# A nanobody against the ribonuclease P protein

Let's begin with a nanobody sitting against its target, the ribonuclease P protein component from Thermodesulfobacteriaceae.

Here is the target: MSSLKKEGLSSKERLTLNKDFKRVFKEGKKIWVGRHLLIIYCPNQLGLRRLGLVVSGKIGKAVERNKVKRLLRELFRKNKELFPEGVDLIMIPHPNLKNLSYGELLELVRKNLSSGRNRNLNAEKTFA

And here is the starting binder: QVQLVESGGGLVQAGGSLRLSCAASGSVSSKHTMGWYRQAPGKQRELVAAIYSDGGTNYADSVKGRFTISRDNAKNTVYLQMNSLKPGDTAVYYCNLTEGKGFTVLSYWGQGTQVTVSS

In silico complex, binder last:
Amino acid sequence: MSSLKKEGLSSKERLTLNKDFKRVFKEGKKIWVGRHLLIIYCPNQLGLRRLGLVVSGKIGKAVERNKVKRLLRELFRKNKELFPEGVDLIMIPHPNLKNLSYGELLELVRKNLSSGRNRNLNAEKTFA
Amino acid sequence: QVQLVESGGGLVQAGGSLRLSCAASGSVSSKHTMGWYRQAPGKQRELVAAIYSDGGTNYADSVKGRFTISRDNAKNTVYLQMNSLKPGDTAVYYCNLTEGKGFTVLSYWGQGTQVTVSS
């Protein structure tokens, strides 16, 4: 299939079940992107990155909330390599995120986050 | 840091059962996931089952209803009860422990235990 699916956000890449949100909130590691975005992530053992969004009414009206959702989905879709593989991610925007362009959001993310990594330990003994 | 020791593999007839164990030792975070993977000759390693620190589980479709993952947190040990075994379950089974540290996912692997299912 086309390269568009590689940048897509398929149903398998979406965090949808309440139990999975609860697990990530309870056990996930919190990563702050300046004053604009909280990312909570938790390994899932599924080999996929899955994205959930929590966009509160404090963001604003439906138009503003949908803009923010679109920005965060685009960030994830186009920059999957910024996030470790095999994680569930919840993104929780601060209301001020609605004032950012995609380019500004990406700059903030790159400035405030190291790229996520996966490290296999003991693998050298097992795989060598 | 973390070391994983699998046990319980072996040779079993189709339709039989085995119970795998994986003991984790060392500096294990209280918030980690554990899982079992398997690799048959010439195939890619695949997830079999995962268990999270809150007790939630996930299973590969090919083992649902037949395999059960469980955990004893006091012993830092995970188990895989394998029932109704099929020749297609033949593989080396690897224990995995995965935890987050910063924005890095750390995965620890055991040495593996052979499971062979004869027809």
């Amino acid at each position: 299939m086309s390269s568009l699916k590689k940048e897509g956000l398929s149903s398998k890449e979406r965090l949808t079940l309440n139990k999975d949100f609860k697990r990530v909130f309870k056990e996930g590691k919190k990563i702050w992107v300046g004053r604009h975005l909280l990312i909570i992530y938790c390994p899932n053992q599924l080999g996929l990155r899955r994205l959930g969004l929590v966009v509160s009414g404090k963001i604003g009206k439906a138009v503003e909330r949908n803009k923010v959702k679109r920005l965060l989905r685009e960030l994830f879709r186009k920059n999957k390599e910024l996030f470790p593989e095999g994680v569930d991610l919840i993104m929780i925007p601060h209301p001020n995120l609605k004032n950012l362009s995609y380019g500004e959001l990406l700059e903030l993310v790159r400035k405030n986050l190291s790229s996520g990594r996966n490290r296999n330990l003991n693998a050298e003994k097992t795989f060598a | 840091q973390v070391q994983l020791v699998e046990s319980g593999g072996g040779l079993v007839q189709a339709g039989g059962s085995l119970r795998l164990s994986c003991a984790a030792s060392g500096s294990v975070s209280s918030k980690h996931t554990m899982g079992w993977y398997r690799q048959a000759p010439g195939k890619q390693r695949e997830l079999v089952a995962a268990i999270y620190s809150d007790g939630g589980t996930n299973y590969a479709d090919s083992v649902k209803g037949r395999f059960t993952i469980s955990r004893d947190n006091a012993k830092n040990t995970v188990y895989l009860q394998m029932n109704s075994l099929k020749p297609g379950d033949t593989a080396v089974y690897y224990c995995n422990l995965t935890e987050g540290k910063g924005f890095t996912v750390l995965s620890y692997w055991g040495q593996g235990t052979q499971v062979t299912v004869s027809s």

Every structure and outcome we'll discuss comes from computation, not from an assay. Numbering runs sequentially along each chain, rather than by an antibody scheme.

The binder's CDR3 loop pairs its backbone with target Arg117, Arg119 and Leu121, while its Phe103 rests in a largely hydrophobic pocket. CDR1 and CDR2 meet the target helix carrying Arg23 and Glu27, and several polar binder side chains gather around target Gln45. We'll compare each variant with the baseline, the best design so far.

## CDR2 and the flanks of CDR3

We start with S53A in CDR2, which produces much weaker predicted binding. Binder Ser53 hydrogen-bonds to target Glu27, which alanine's side chain cannot do. That loss may matter in this setting, but the variant has no reliable pose to inspect, and we keep the starting design.

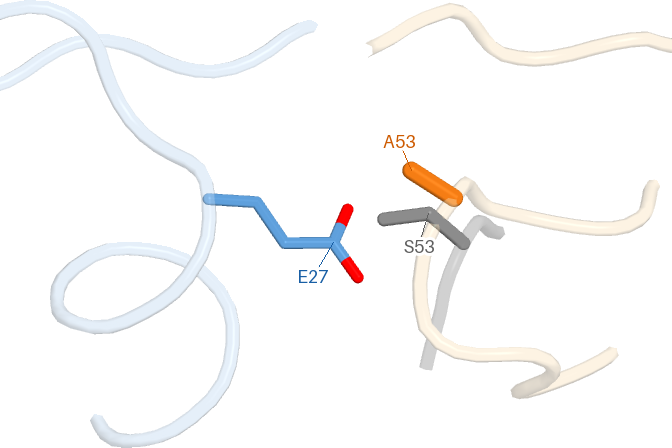
S53A beside target Glu27, with the old side chain gray, the new one orange and target residues blue. The close-ups each come from a single predicted structure, whose polar contacts are dashed; the text follows the consensus of the predictions, so the two can differ.

Next come E99P and Y108F in CDR3, and the prediction is strongly unfavorable. Binder Glu99 only grazes target Pro43, while Tyr108 rests against target Leu121. Proline restricts the backbone and phenylalanine lacks a hydroxyl, but the variant cannot be placed with confidence, and we cannot separate their effects. Both are dropped.

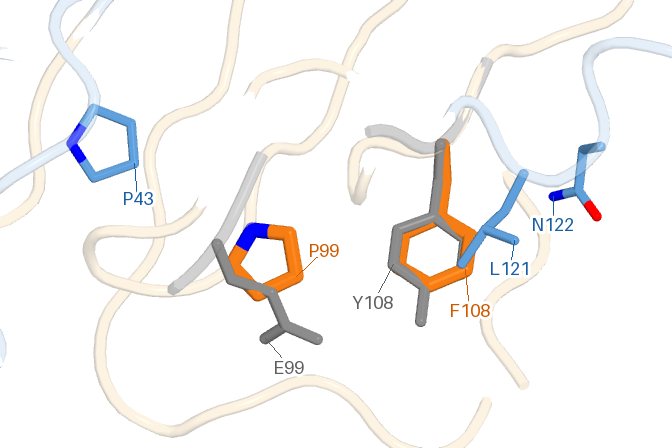
E99P and Y108F laid onto the baseline pose, with target Pro43, Leu121 and Asn122.

The Y52F variant, in CDR2, is predicted to bind far less tightly than the baseline. Binder Tyr52 lies against target Arg23 and Asn44 and hydrogen-bonds to the Asn44 backbone. Phenylalanine keeps the ring without the polar group, and no convincing pose emerges. Perhaps this site prefers a ring with some polarity. Tyrosine stays.

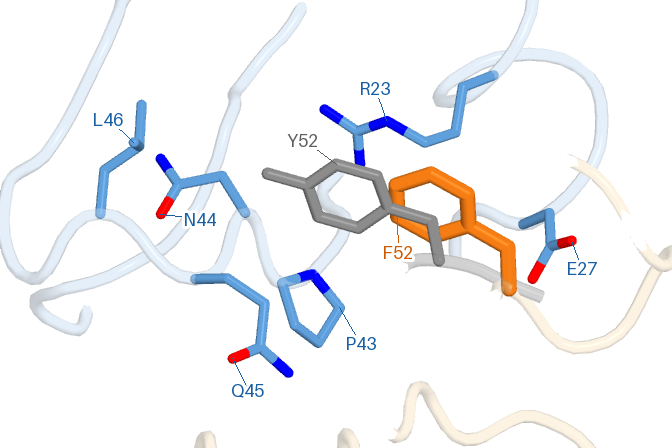
Y52F among target Arg23, Glu27, Asn44 and Gln45.

## The CDR3 pocket and strand, and the CDR2 ring

F103W, in CDR3, appears to improve binding in the model. Binder Phe103 touches target Ile31, Tyr41, Phe83, Pro84 and Gly116. Tryptophan keeps these contacts and the backbone pairing with Arg117, reaches target Ile39 and Leu113, and adds hydrogen bonds to the backbone of Leu82 and Ser114. The larger ring probably fills the pocket better, and it brings an NH donor that phenylalanine lacks. We carry F103W forward.

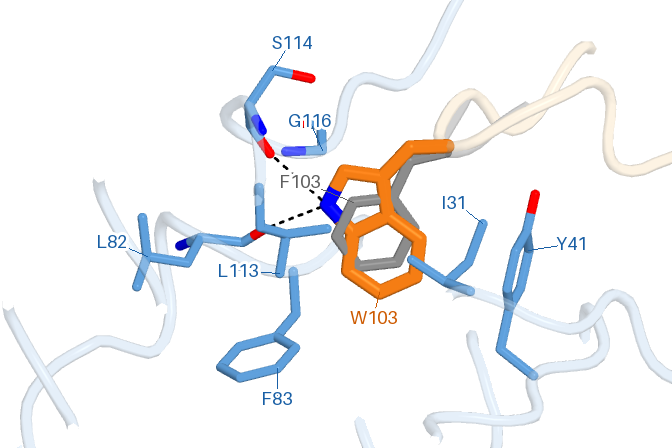
F103W with target Ile31, Tyr41, Leu82, Phe83, Leu113, Ser114 and Gly116.

With T98S and W103Y, both in CDR3, the modelled complex is likely much looser. Binder Thr98 touches target Pro43 and hydrogen-bonds to Gln45, while Trp103 occupies the pocket. Both replacements are smaller and could leave gaps, but we have no dependable pose and no way to assign the blame. The baseline stands.

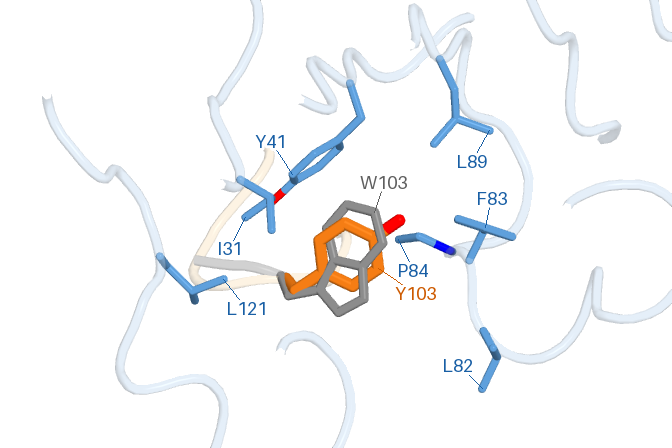
W103Y with target Ile31, Tyr41, Phe83, Pro84 and their neighbors.

Back in CDR2, what Y52H produces is far weaker predicted binding. Histidine is shorter than tyrosine and may not reproduce its contacts with target Arg23 and Asn44. The placement of this variant is uncertain, though, so the contacts cannot settle the cause. We set it aside.

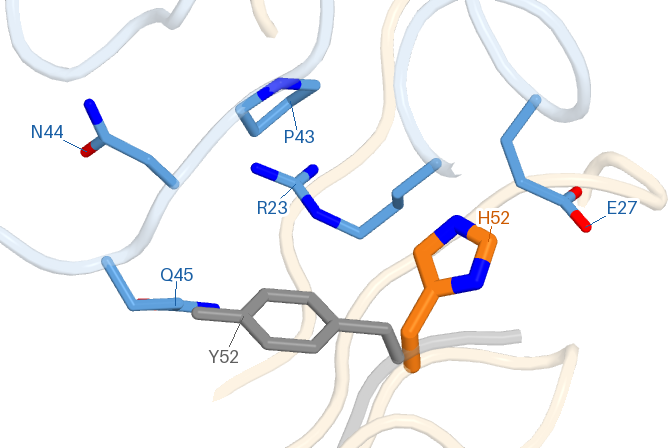
Y52H laid onto the baseline pose, near target Arg23, Glu27 and Asn44.

For T104G, in CDR3, the computed effect is strongly unfavorable. Glycine keeps the backbone hydrogen bond to target Tyr41 but gives up threonine's packing against Arg117 and Arg119. Next door, binder Trp103 loses its bond to target Ser114 and its contact with Gly116, and farther off, binder Lys31 loses its bond to target Lys26. A more flexible strand might explain these wider losses. We keep threonine.

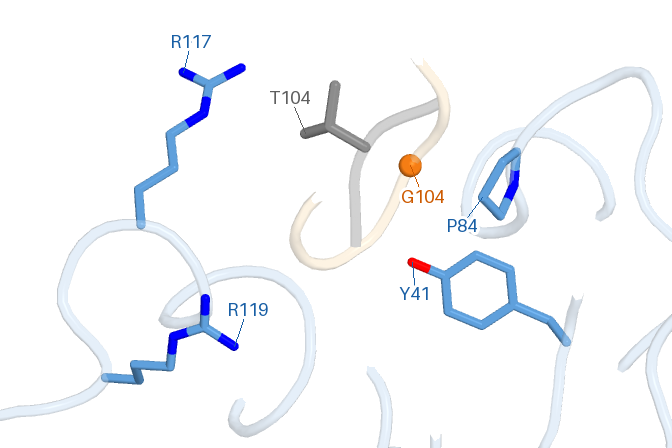
T104G with target Tyr41, Pro84, Arg117 and Arg119.

One residue along, the V105W variant is expected to bind much less tightly than the baseline. Binder Val105 sits against target Pro84 while its backbone pairs with Arg117 and Arg119. Valine suits an extended strand, and tryptophan, which yields no trustworthy pose, may be too bulky to preserve that pairing. Valine stays.

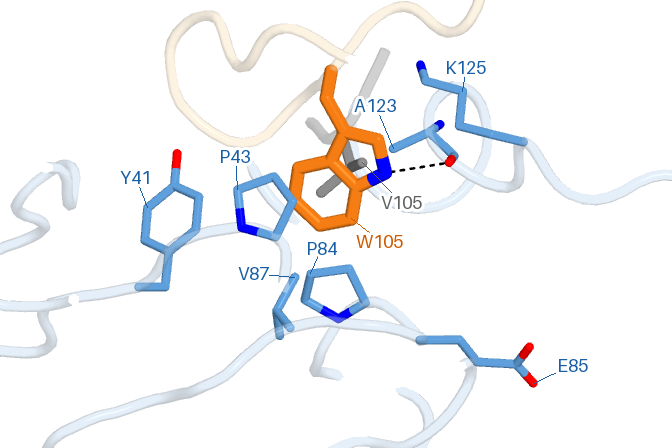
V105W near target Tyr41, Pro43, Pro84, Glu85 and Val87.

## Around target Gln45 and Tyr41

T98A, in CDR3, appears to improve predicted binding. Alanine keeps the contact with target Pro43 and gives up threonine's hydrogen bond to Gln45. Meanwhile, new backbone hydrogen bonds run from binder Thr33 to target Gln45 and from binder Lys101 to target Tyr41. The smaller side chain may let the neighboring loops settle, more than repaying the lost bond. T98A joins F103W in the baseline.

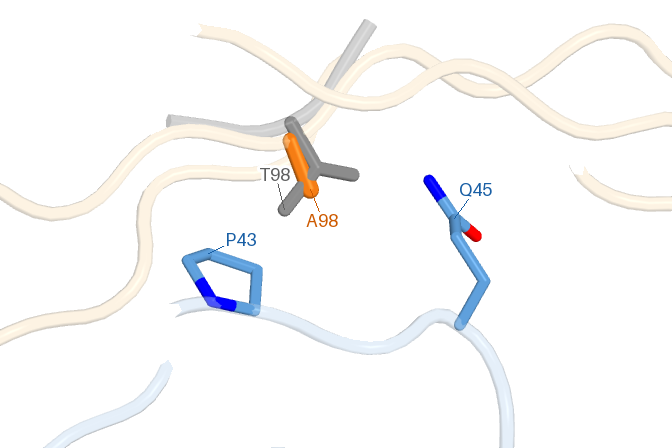
T98A beside target Pro43 and Gln45.

With M34F in CDR1 and T104F in CDR3, the predicted complex is likely far looser. Binder Met34 only brushes target Gln45, and Phe34 makes no consistent contact. Binder Phe104 loses threonine's bond to target Tyr41 and its packing with Arg117 and Arg119, merely skimming Tyr41 and Asn118. The binder shifts, costing Thr33 its backbone bond to target Gln45, and Trp103 its hold on target Leu82 and Pro84. Either ring could be responsible, and neither is kept.

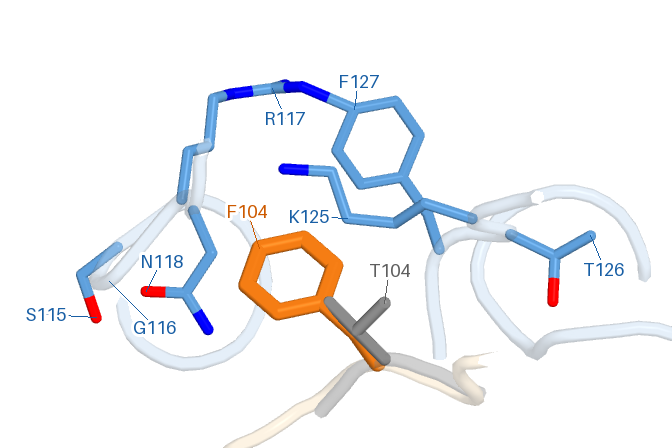
T104F with target Ser115 through Asn118 and Lys125 through Phe127.

T33S, in CDR1, gives much weaker computed binding. Serine keeps threonine's hydrogen bonds and packing with target Gln45, so the local contacts don't explain it. The losses are in CDR3: binder Trp103 no longer bonds to target Ser114 or Arg117, and Thr104 comes off Arg117. Threonine's methyl group may help position the loops, and we retain it.

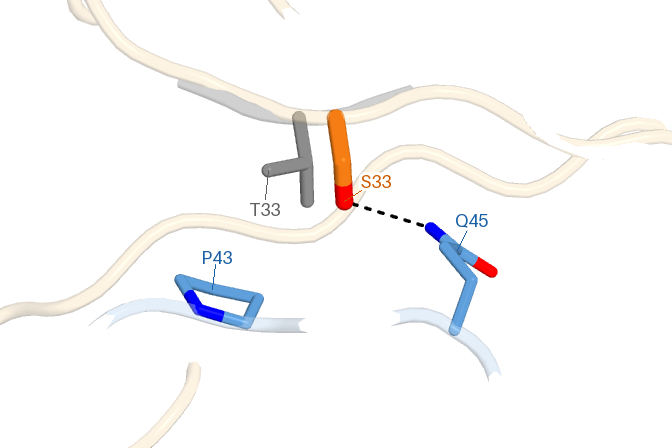
T33S beside target Pro43 and Gln45.

## The CDR1 and CDR2 face

Now take D54Y in CDR2, where the prediction is unfavorable. In the baseline, binder Asp54 lies against target Arg23. Tyrosine keeps that contact, reaches Lys26 and Glu27, and makes a backbone hydrogen bond to Glu27. So more contact need not help. Possibly the negative charge near Arg23 is worth more than the added surface. Aspartate stays.

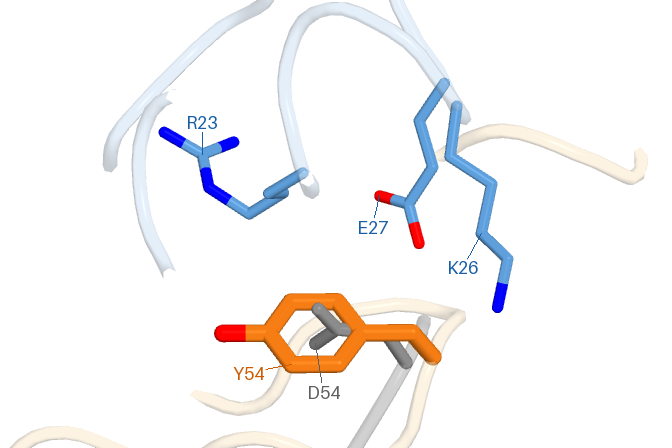
D54Y with target Arg23, Lys26 and Glu27.

T33F, in CDR1, appears to impair modelled binding severely. Binder Thr33 packs against target Gln45 and hydrogen-bonds to it through both side chain and backbone. Phenylalanine has no hydroxyl and probably crowds this polar cluster, although there is no reliable pose to confirm that. The baseline is unchanged.

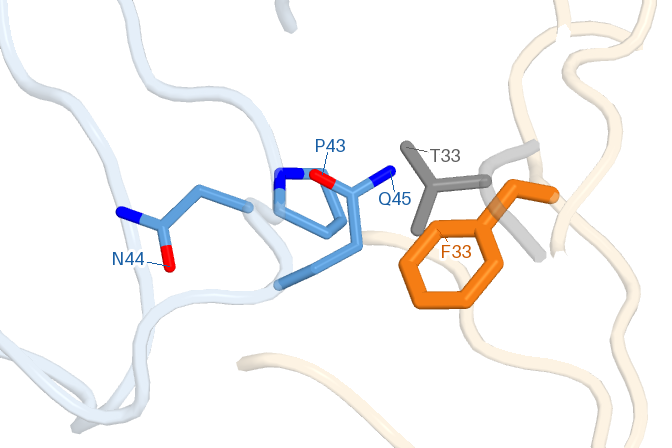
T33F near target Pro43, Asn44 and Gln45.

With Y52H and S53A together in CDR2, the computed complex is likely tighter than the baseline. Binder His52 still touches target Arg23 and Asn44, without tyrosine's hydrogen bond. Binder Ala53 rests against target Glu27 instead of bonding to it, and binder Thr33 loses its side-chain bond to target Gln45. These contacts don't explain the gain.

Remember that each substitution fared badly alone, on baselines that lacked T98A. They may compensate for each other, or depend on that newer background, and we can't tell which. We carry both forward.

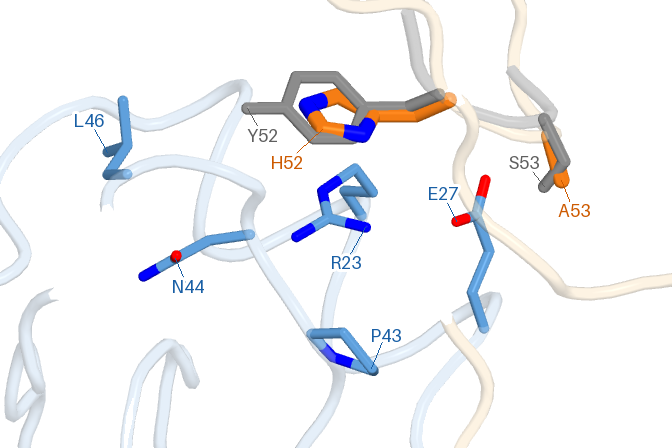
Y52H and S53A with target Arg23, Glu27, Pro43, Asn44 and Leu46.

M34V, in CDR1, leaves predicted binding essentially unaltered. Valine, like methionine, makes only glancing contact with target Gln45, which may be why the exchange matters little. Binder Asn96 gains a backbone hydrogen bond to Gln45 without evident benefit, and we keep methionine.

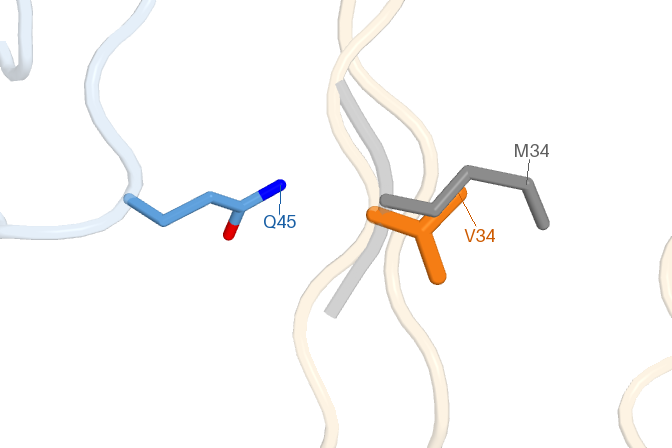
M34V beside target Gln45.

## The whole interface

The best design carries Y52H, S53A, T98A and F103W. It is predicted to bind far better than the starting nanobody, and its interface is modelled with confidence.

Here is its sequence: QVQLVESGGGLVQAGGSLRLSCAASGSVSSKHTMGWYRQAPGKQRELVAAIHADGGTNYADSVKGRFTISRDNAKNTVYLQMNSLKPGDTAVYYCNLAEGKGWTVLSYWGQGTQVTVSS

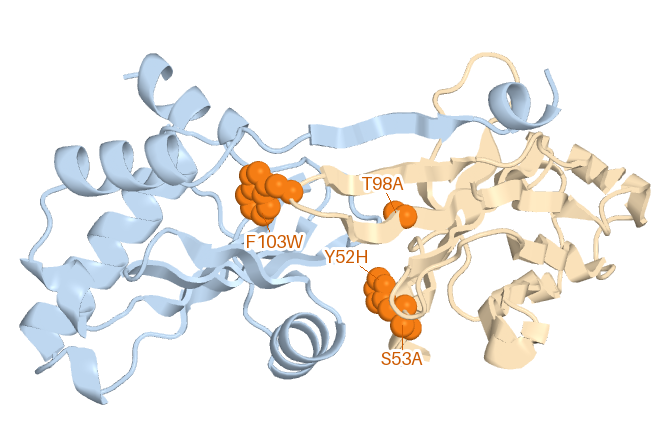
The final complex, with the target pale blue, the binder pale orange and the substituted side chains as orange spheres.

So what does this target want? The predictions favor tryptophan at binder position 103, filling the hydrophobic pocket and bonding to the backbone around it. They favor a CDR3 strand paired with target Arg117, Arg119 and Leu121, with compact, branched threonine and valine at binder positions 104 and 105.

Around target Pro43 and Gln45, they favor a small alanine at binder position 98 and threonine at 33, with binder Tyr37 and Asn96 supplying hydrogen bonds. In CDR2, they favor His52 and Ala53 taken together on this background, alongside an acidic Asp54.

They argue against large aromatic side chains at binder positions 33, 54 and 105, and against trimming Thr33 to serine or Thr104 to glycine. They also suggest judging each substitution in context, because one that lowers predicted binding alone can still belong to a better design.